# Designing a nanobody against an MmcQ/YjbR family protein

The target, an MmcQ/YjbR family DNA-binding protein from Phenylobacterium: MATIDDVRRLALSLPETAEAPHFAKTSFRVSARIFATWADGQPLMLKLEPEDQANLVADDPARIAPVPGVWGRRGCTFIQLESLEPERLETLVRLAWAATAPKRLHKSLGRA

The starting binder, a nanobody: QVQLQESGGGLVQAGGSLRLSCAASGRTSSIDLMGWFRQAPGKEREFVAAIRWSGGITYDADSVKGRFAISRDNAKNTVYLQMNSLKPEDTAVYYCAASVLYFRGRYLRTKIYWGQGTQVTVSS

Backbone model:
Amino acid sequence: MATIDDVRRLALSLPETAEAPHFAKTSFRVSARIFATWADGQPLMLKLEPEDQANLVADDPARIAPVPGVWGRRGCTFIQLESLEPERLETLVRLAWAATAPKRLHKSLGRA
Amino acid sequence: QVQLQESGGGLVQAGGSLRLSCAASGRTSSIDLMGWFRQAPGKEREFVAAIRWSGGITYDADSVKGRFAISRDNAKNTVYLQMNSLKPEDTAVYYCAASVLYFRGRYLRTKIYWGQGTQVTVSS
């Protein structure tokens, strides 16, 4: 069972990645750019490349769905953490990070 | 740009009630969360309550849980803070705030807009 603490651990292990809470939400940012948001009582939101989003939604529609409307079309994706396996969560977090991270950091993804 | 206009503050006796309002105007379609913070003299500004603009899920600070209720009127782009069972320690300037999540190019960004503040004074 995946939790927000697992997300935090995975995200903060990535290059130039930080957590920035605001209001009743938190965000995870690489080089100040948001790739994930979360608030208690809500699914994790990851910003994915639209092609990755489409593939993941098709593969696991019970846990992975686009945010409705324009946000979903731009890659914002809800992830249900409760029943998600740790390796699957790691893959998702890394995909979201890579979709937003500056290209200079992409070499580091393979080493982390 | 989002502009926030607060109203409803004032003086009230302990045990009483007040309702604060905050009207949002401008580019309100980008609002993610709206809510209230407060700051008493000599204290840090603290979170009070927030509501998601879409979907209506609410969040409360523990210090006000059960006494304050946040709600919204989508037609008026307005949020309300119903404050019941007021205590002298609730005395503060209450600030409306809006968190905006938006795209700049391909990237997601946030910005926080603040109202001017409204004084709430609870006398014993």

On one side of the target's site lie H22 and K25 in strands, with F23, A24 and Q42 in loops. On the other are strand residues R33, I34 and K47 and helical W71 and R74. The binder meets the first side with CDR1, CDR2, the framework and the base of CDR3, and the second with the middle of CDR3.

Every structure and binding outcome here is a computed prediction, with no experiment behind it. Numbering is sequential along each chain, without an antibody numbering scheme. Each step mutates the parent, the best binder so far.

## L to F at position 33

How would L to F at position 33 change the interaction with the target? It is predicted to weaken it greatly. The parent's CDR1 leucine rests against the target's F23 and K25, while the variant cannot be placed reliably. A rigid ring may be too bulky here. The leucine stays.

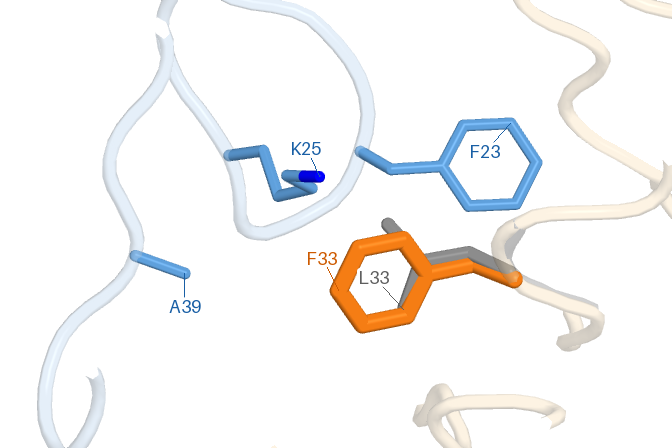
L to F at position 33, overlaid on the parent's pose, with the old side chain gray, the new one orange and target F23, K25 and A39 blue. In every panel, a dashed line is a polar contact in that particular model; the text counts only contacts that most of the models share.

## R to Y at position 109

Is predicted binding preserved, improved, or reduced following R to Y at position 109? Improved. The CDR3 arginine only grazes the target's I34, whereas tyrosine lies against target R33, although the binder's Y107 loses its hydrogen bond to that residue. An aromatic ring is plausibly a better neighbor for R33 than another positive charge. This variant becomes the parent.

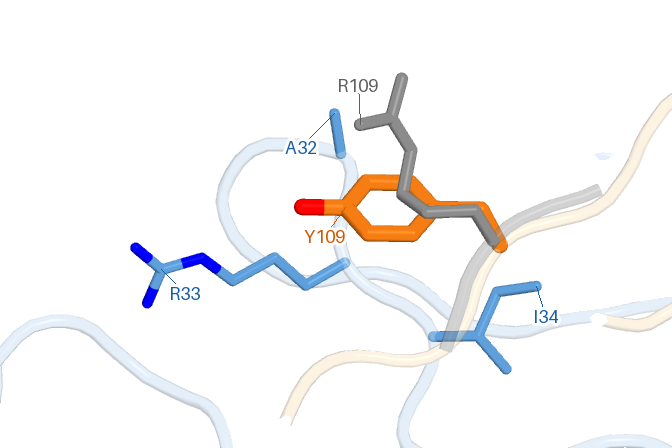
R to Y at position 109, near target A32, R33 and I34.

## Y to H at position 107

With Y to H at position 107, does the binder still hold onto the target as well as before? Yes, about as well, by prediction. Tyrosine touches the target's R33 and T100, and the smaller histidine keeps only R33. The T100 contact therefore seems dispensable. With no clear gain, the parent is unchanged.

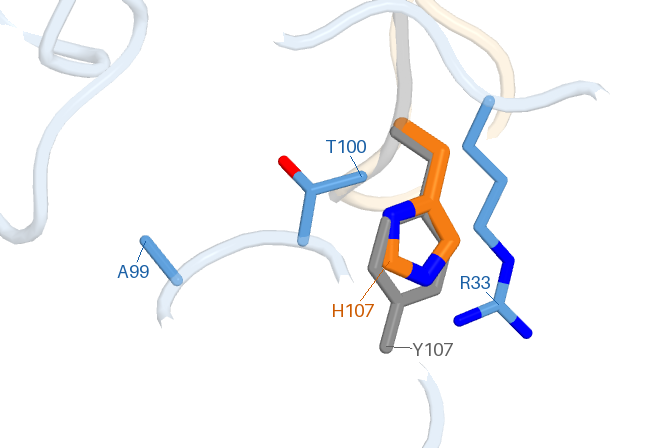
Y to H at position 107, near target R33, A99 and T100.

## R to D at position 52, S to L at position 99

So if I introduce R to D at position 52 and S to L at position 99, does predicted binding go down? No, it goes up. In CDR2, arginine sits close to the similarly charged target K25. Aspartate forms a salt bridge with K25 instead and hydrogen-bonds to target Q42, as the binder's Y59 now does too. In CDR3, serine touches target F23, and leucine reaches H22 as well.

Turning repulsion into attraction is an appealing explanation, but the mutations are tested together. Both carry forward.

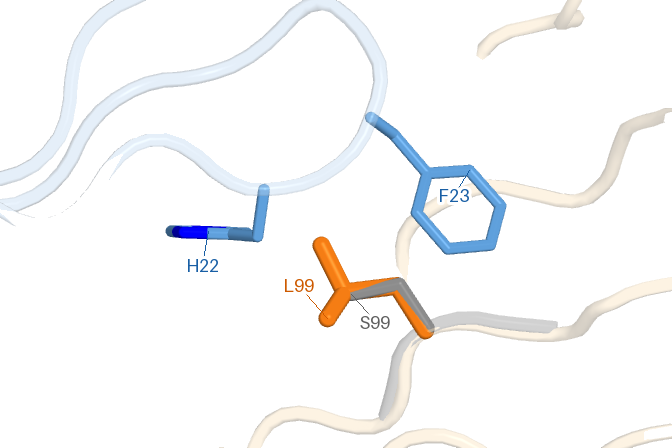
S to L at position 99, beside target H22 and F23.

## L to E at position 33, L to Y at position 108

What would L to E at position 33 and L to Y at position 108 do to the interaction? They would weaken it sharply, the prediction says. Glutamate keeps leucine's contacts with target F23 and K25, but puts a charge beside a nonpolar ring. The parent's L108 touches target I34 and W71 and makes a backbone hydrogen bond with I34. Tyrosine adds target M45, K47 and C76 but loses that bond.

The binder's D32, D52 and F103 also lose contacts, so the ring may be displacing its surroundings. Either mutation could be responsible, and neither is kept.

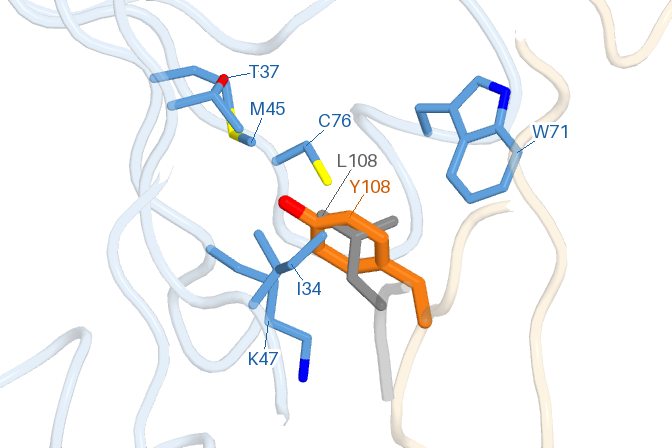
L to Y at position 108, among target I34, M45, K47, W71 and C76.

## Y to E at position 59

Is binding predicted to be preserved, improved, or reduced after Y to E at position 59? Greatly reduced. This CDR2 tyrosine lies against the target's A24, A39 and D40, and hydrogen-bonds to Q42 and the D40 backbone. Glutamate retains only A24, and the binder's I112 slips off target F23. Losing the ring and bringing a negative charge toward D40 probably both hurt. The tyrosine remains.

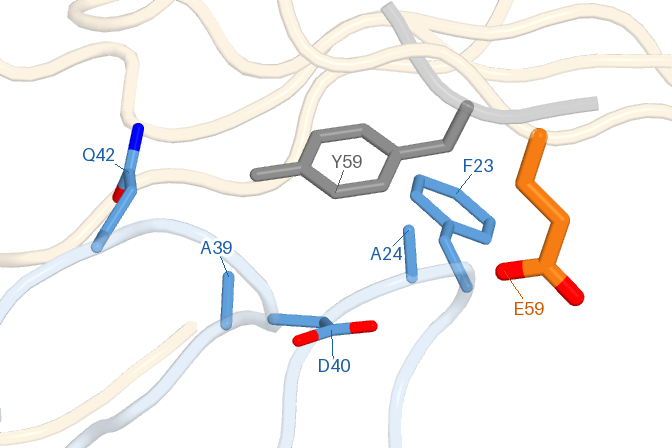
Y to E at position 59, near target A24, A39, D40 and Q42.

## L to M at position 101, R to D at position 106

Does the variant with L to M at position 101 and R to D at position 106 hold on as well as before? No, it is predicted to hold far less well, and its placement is uncertain. In the parent, L101 touches target W71, while R106 forms a salt bridge with target E49 and a backbone hydrogen bond to K47. Aspartate would likely repel E49, though the more flexible methionine may also contribute. Both are dropped.

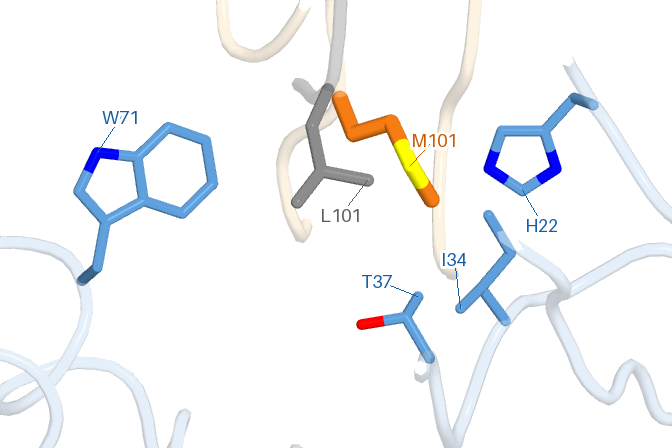
L to M at position 101, overlaid on the parent's pose near target H22, I34, T37 and W71.

## L to I at position 99, Y to F at position 102

If I introduce L to I at position 99 and Y to F at position 102, does predicted binding go down? Yes, it drops. Isoleucine touches target H22 and F23 as leucine does, and either ring at 102 only brushes target W71. These contacts do not explain the loss. The parent stands.

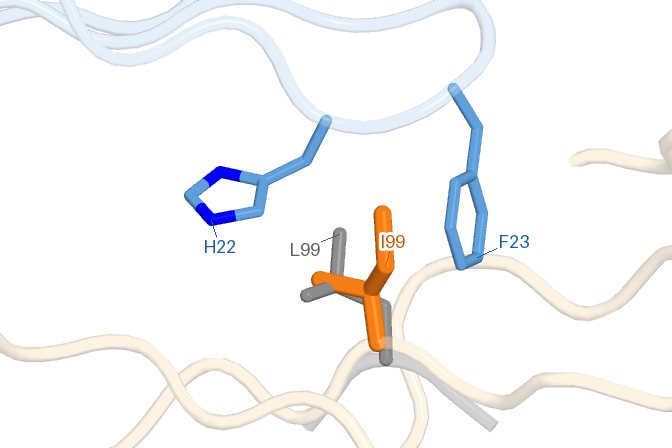
L to I at position 99, beside target H22 and F23.

## L to V at position 99, L to F at position 108

How would L to V at position 99 and L to F at position 108 alter the interaction? They are expected to weaken it severely, and no dependable bound structure emerges. Valine may fill the space by target H22 and F23 poorly, or phenylalanine may crowd the backbone pairing with target I34. Both leucines stay.

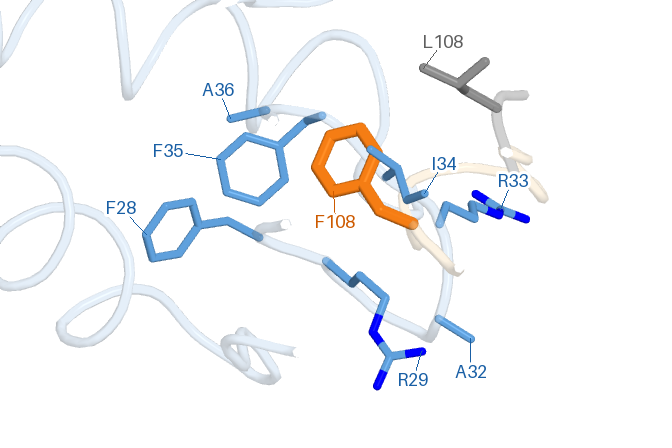
L to F at position 108, overlaid on the parent's pose near target R33, I34 and F35.

## L to D at position 99

Does L to D at position 99 preserve, improve, or reduce predicted binding? It roughly preserves it. Aspartate still touches target F23 and swaps leucine's packing against H22 for a hydrogen bond. The binder's F47 and T110 gain contacts while its D32 and Y109 lose some. Evidently this position need not be hydrophobic, but the parent keeps leucine.

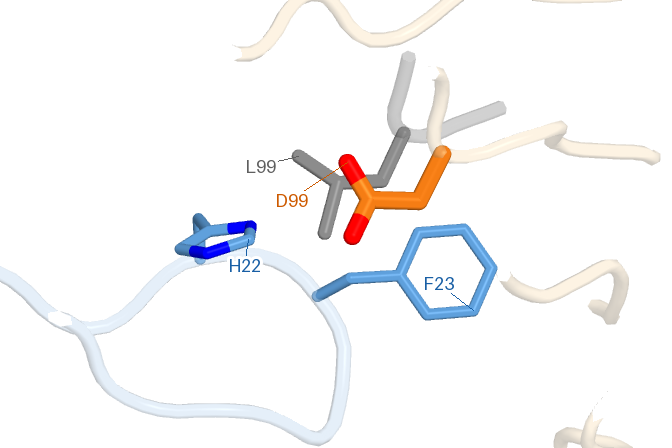
L to D at position 99, beside target H22 and F23.

## Y to I at position 102, L to N at position 108

After Y to I at position 102 and L to N at position 108, does the binder hold on as well? No, its predicted hold is much weaker, with no trustworthy pose. The parent's Y102 hardly reaches target W71, whereas L108 nestles against I34 and W71. Polar asparagine seems a poor match for that greasy surface, although the mutation at 102 could disturb the loop itself. Neither is retained.

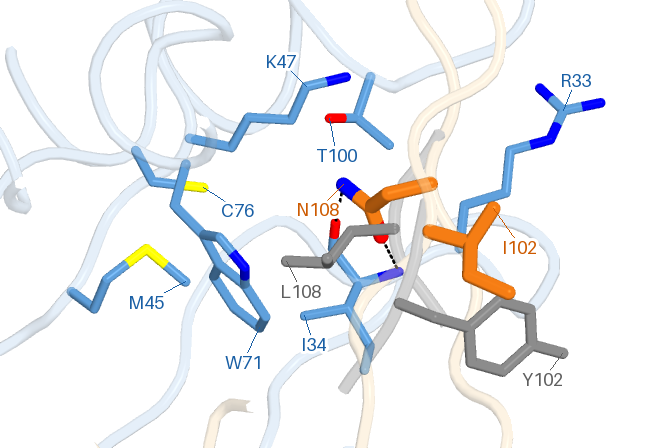
Y to I at position 102 and L to N at position 108, with target I34, M45, K47 and W71.

## G to R at position 105, L to I at position 108

So if I make G to R at position 105 and L to I at position 108, does binding go down? Yes, it is predicted to fall. Glycine's backbone hydrogen-bonds to target R74, but arginine, a like charge, only skims it. Isoleucine keeps target I34 and W71 and adds K47, yet lacks the backbone bond with I34. The binder's F103 also leaves target C76. Either lost bond might matter, and the parent is unchanged.

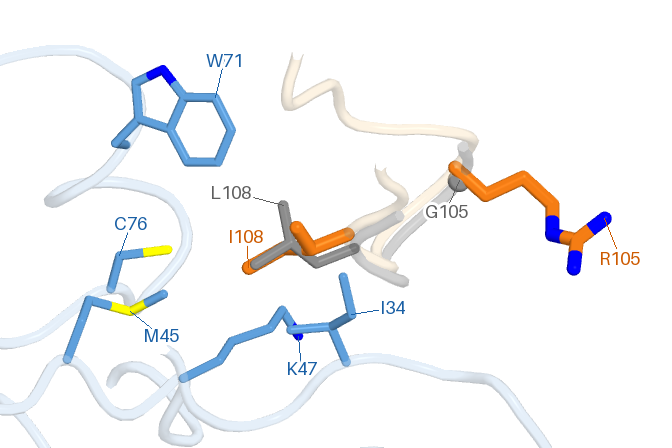
G to R at position 105 and L to I at position 108, with target I34, K47, W71 and C76.

## L to F at position 99

How would L to F at position 99 affect the interaction? It would weaken it, as modelled. Phenylalanine keeps target H22 but trades F23 for K25. Meanwhile, the binder's L33 loses target K25 and its Y59 loses A39. The ring appears too large to sit where leucine does, so leucine stays.

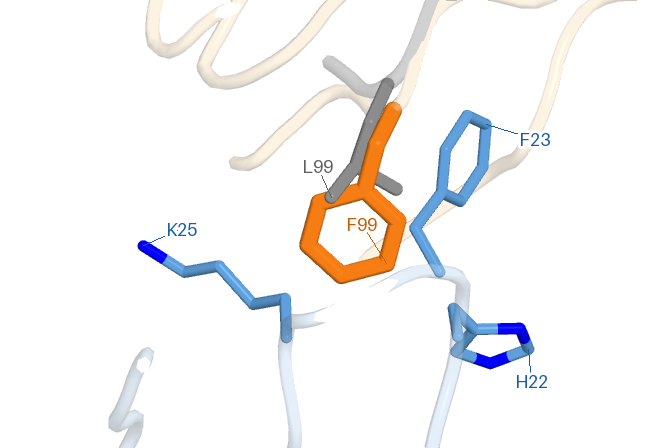
L to F at position 99, near target H22, F23 and K25.

## G to R at position 55, T to P at position 110

Is predicted binding preserved, improved, or reduced following G to R at position 55 and T to P at position 110? Improved. The CDR2 glycine has no lasting target contact, while arginine hydrogen-bonds to target Q42. Proline keeps threonine's contact with target I34, adds R29 and may stiffen CDR3. These gains seem to outweigh the binder's D32 losing its packing against K25 and L108 leaving W71. The pair shares the credit and enters the parent.

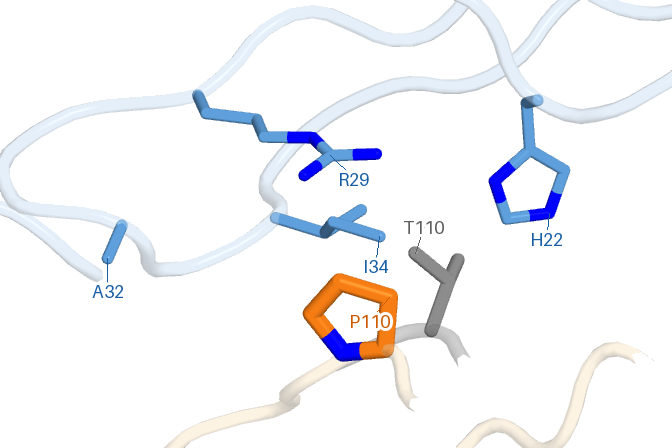
T to P at position 110, near target H22, R29, A32 and I34.

## V to G at position 100, P to E at position 110

Does the variant with V to G at position 100 and P to E at position 110 hold on as well as before? Yes, about equally well in the prediction. Neither residue at 100 steadily touches the target. Glutamate keeps proline's I34 contact, forms a salt bridge with target R29 and hydrogen-bonds to H22 and S27. The binder's D32, L99 and L108 gain contacts too. A more flexible loop might offset these additions. The parent is retained.

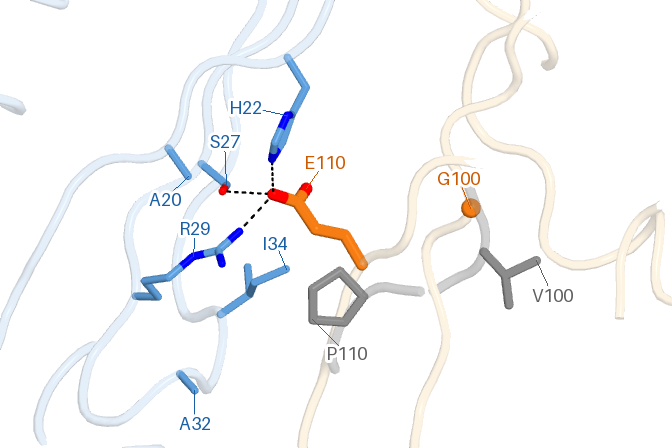
V to G at position 100 and P to E at position 110, with target H22, S27, R29 and I34.

## G to Y at position 105, Y to F at position 107

If I introduce G to Y at position 105 and Y to F at position 107, does predicted binding go down? Yes, it declines. The backbone bond from 105 to target R74 survives, the ring at 107 still touches target R33 and T100, and the binder's D32 gains target W71. The contacts leave the decline unexplained, though the loop may prefer glycine's backbone freedom. Both mutations are discarded.

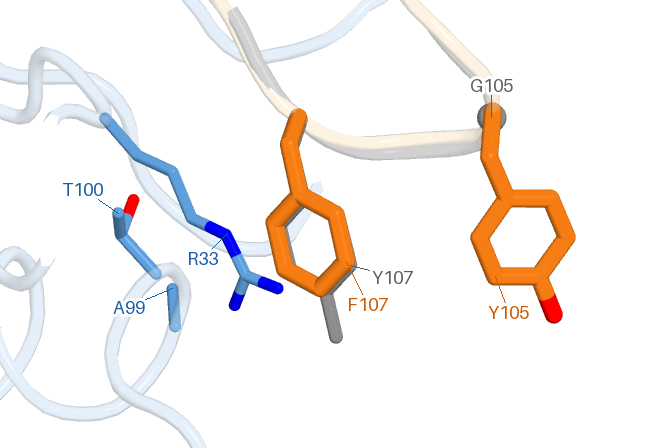
G to Y at position 105 and Y to F at position 107, with target R33, A99 and T100.

## The resulting design

The best design overall: QVQLQESGGGLVQAGGSLRLSCAASGRTSSIDLMGWFRQAPGKEREFVAAIDWSRGITYDADSVKGRFAISRDNAKNTVYLQMNSLKPEDTAVYYCAALVLYFRGRYLYPKIYWGQGTQVTVSS

It carries R to D at position 52, G to R at position 55, S to L at position 99, R to Y at position 109 and T to P at position 110. It is predicted to bind far better than the starting nanobody, with a confidently modelled interface.

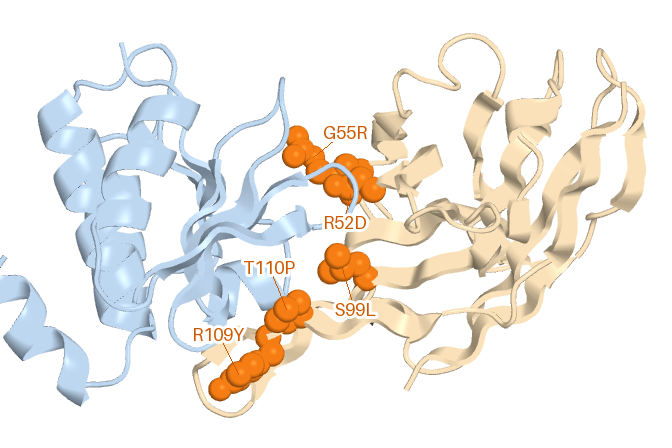
The final complex, with the target pale blue, the binder pale orange and side chains that differ from the start as orange spheres.

## What this target wants

Around target H22 and F23, the predictions favor close packing from binder L33, F37, F47, A97, L99 and I112. Leucine or aspartate serves at 99, while phenylalanine at 33 or 99 fares poorly. Nearby, they favor tyrosine over glutamate at 59, against target A24 and A39.

The favored designs also match charges, with binder D32 and D52 facing target K25, and R106 facing target E49. Binder R55 supplies a hydrogen bond to target Q42. Beside target R33, tyrosine is preferred to arginine at 109, and either tyrosine or histidine suits 107. Proline and glutamate both appear workable at 110, by target R29.

Finally, the predictions favor keeping binder L101 and F103 against target W71, G105 at target R74, and L108 paired through its backbone with target I34. Every variant replacing G105 or L108 is predicted to bind less well, though always alongside another mutation. Avoid trading those backbone bonds for extra side-chain contacts, or placing like charges face to face.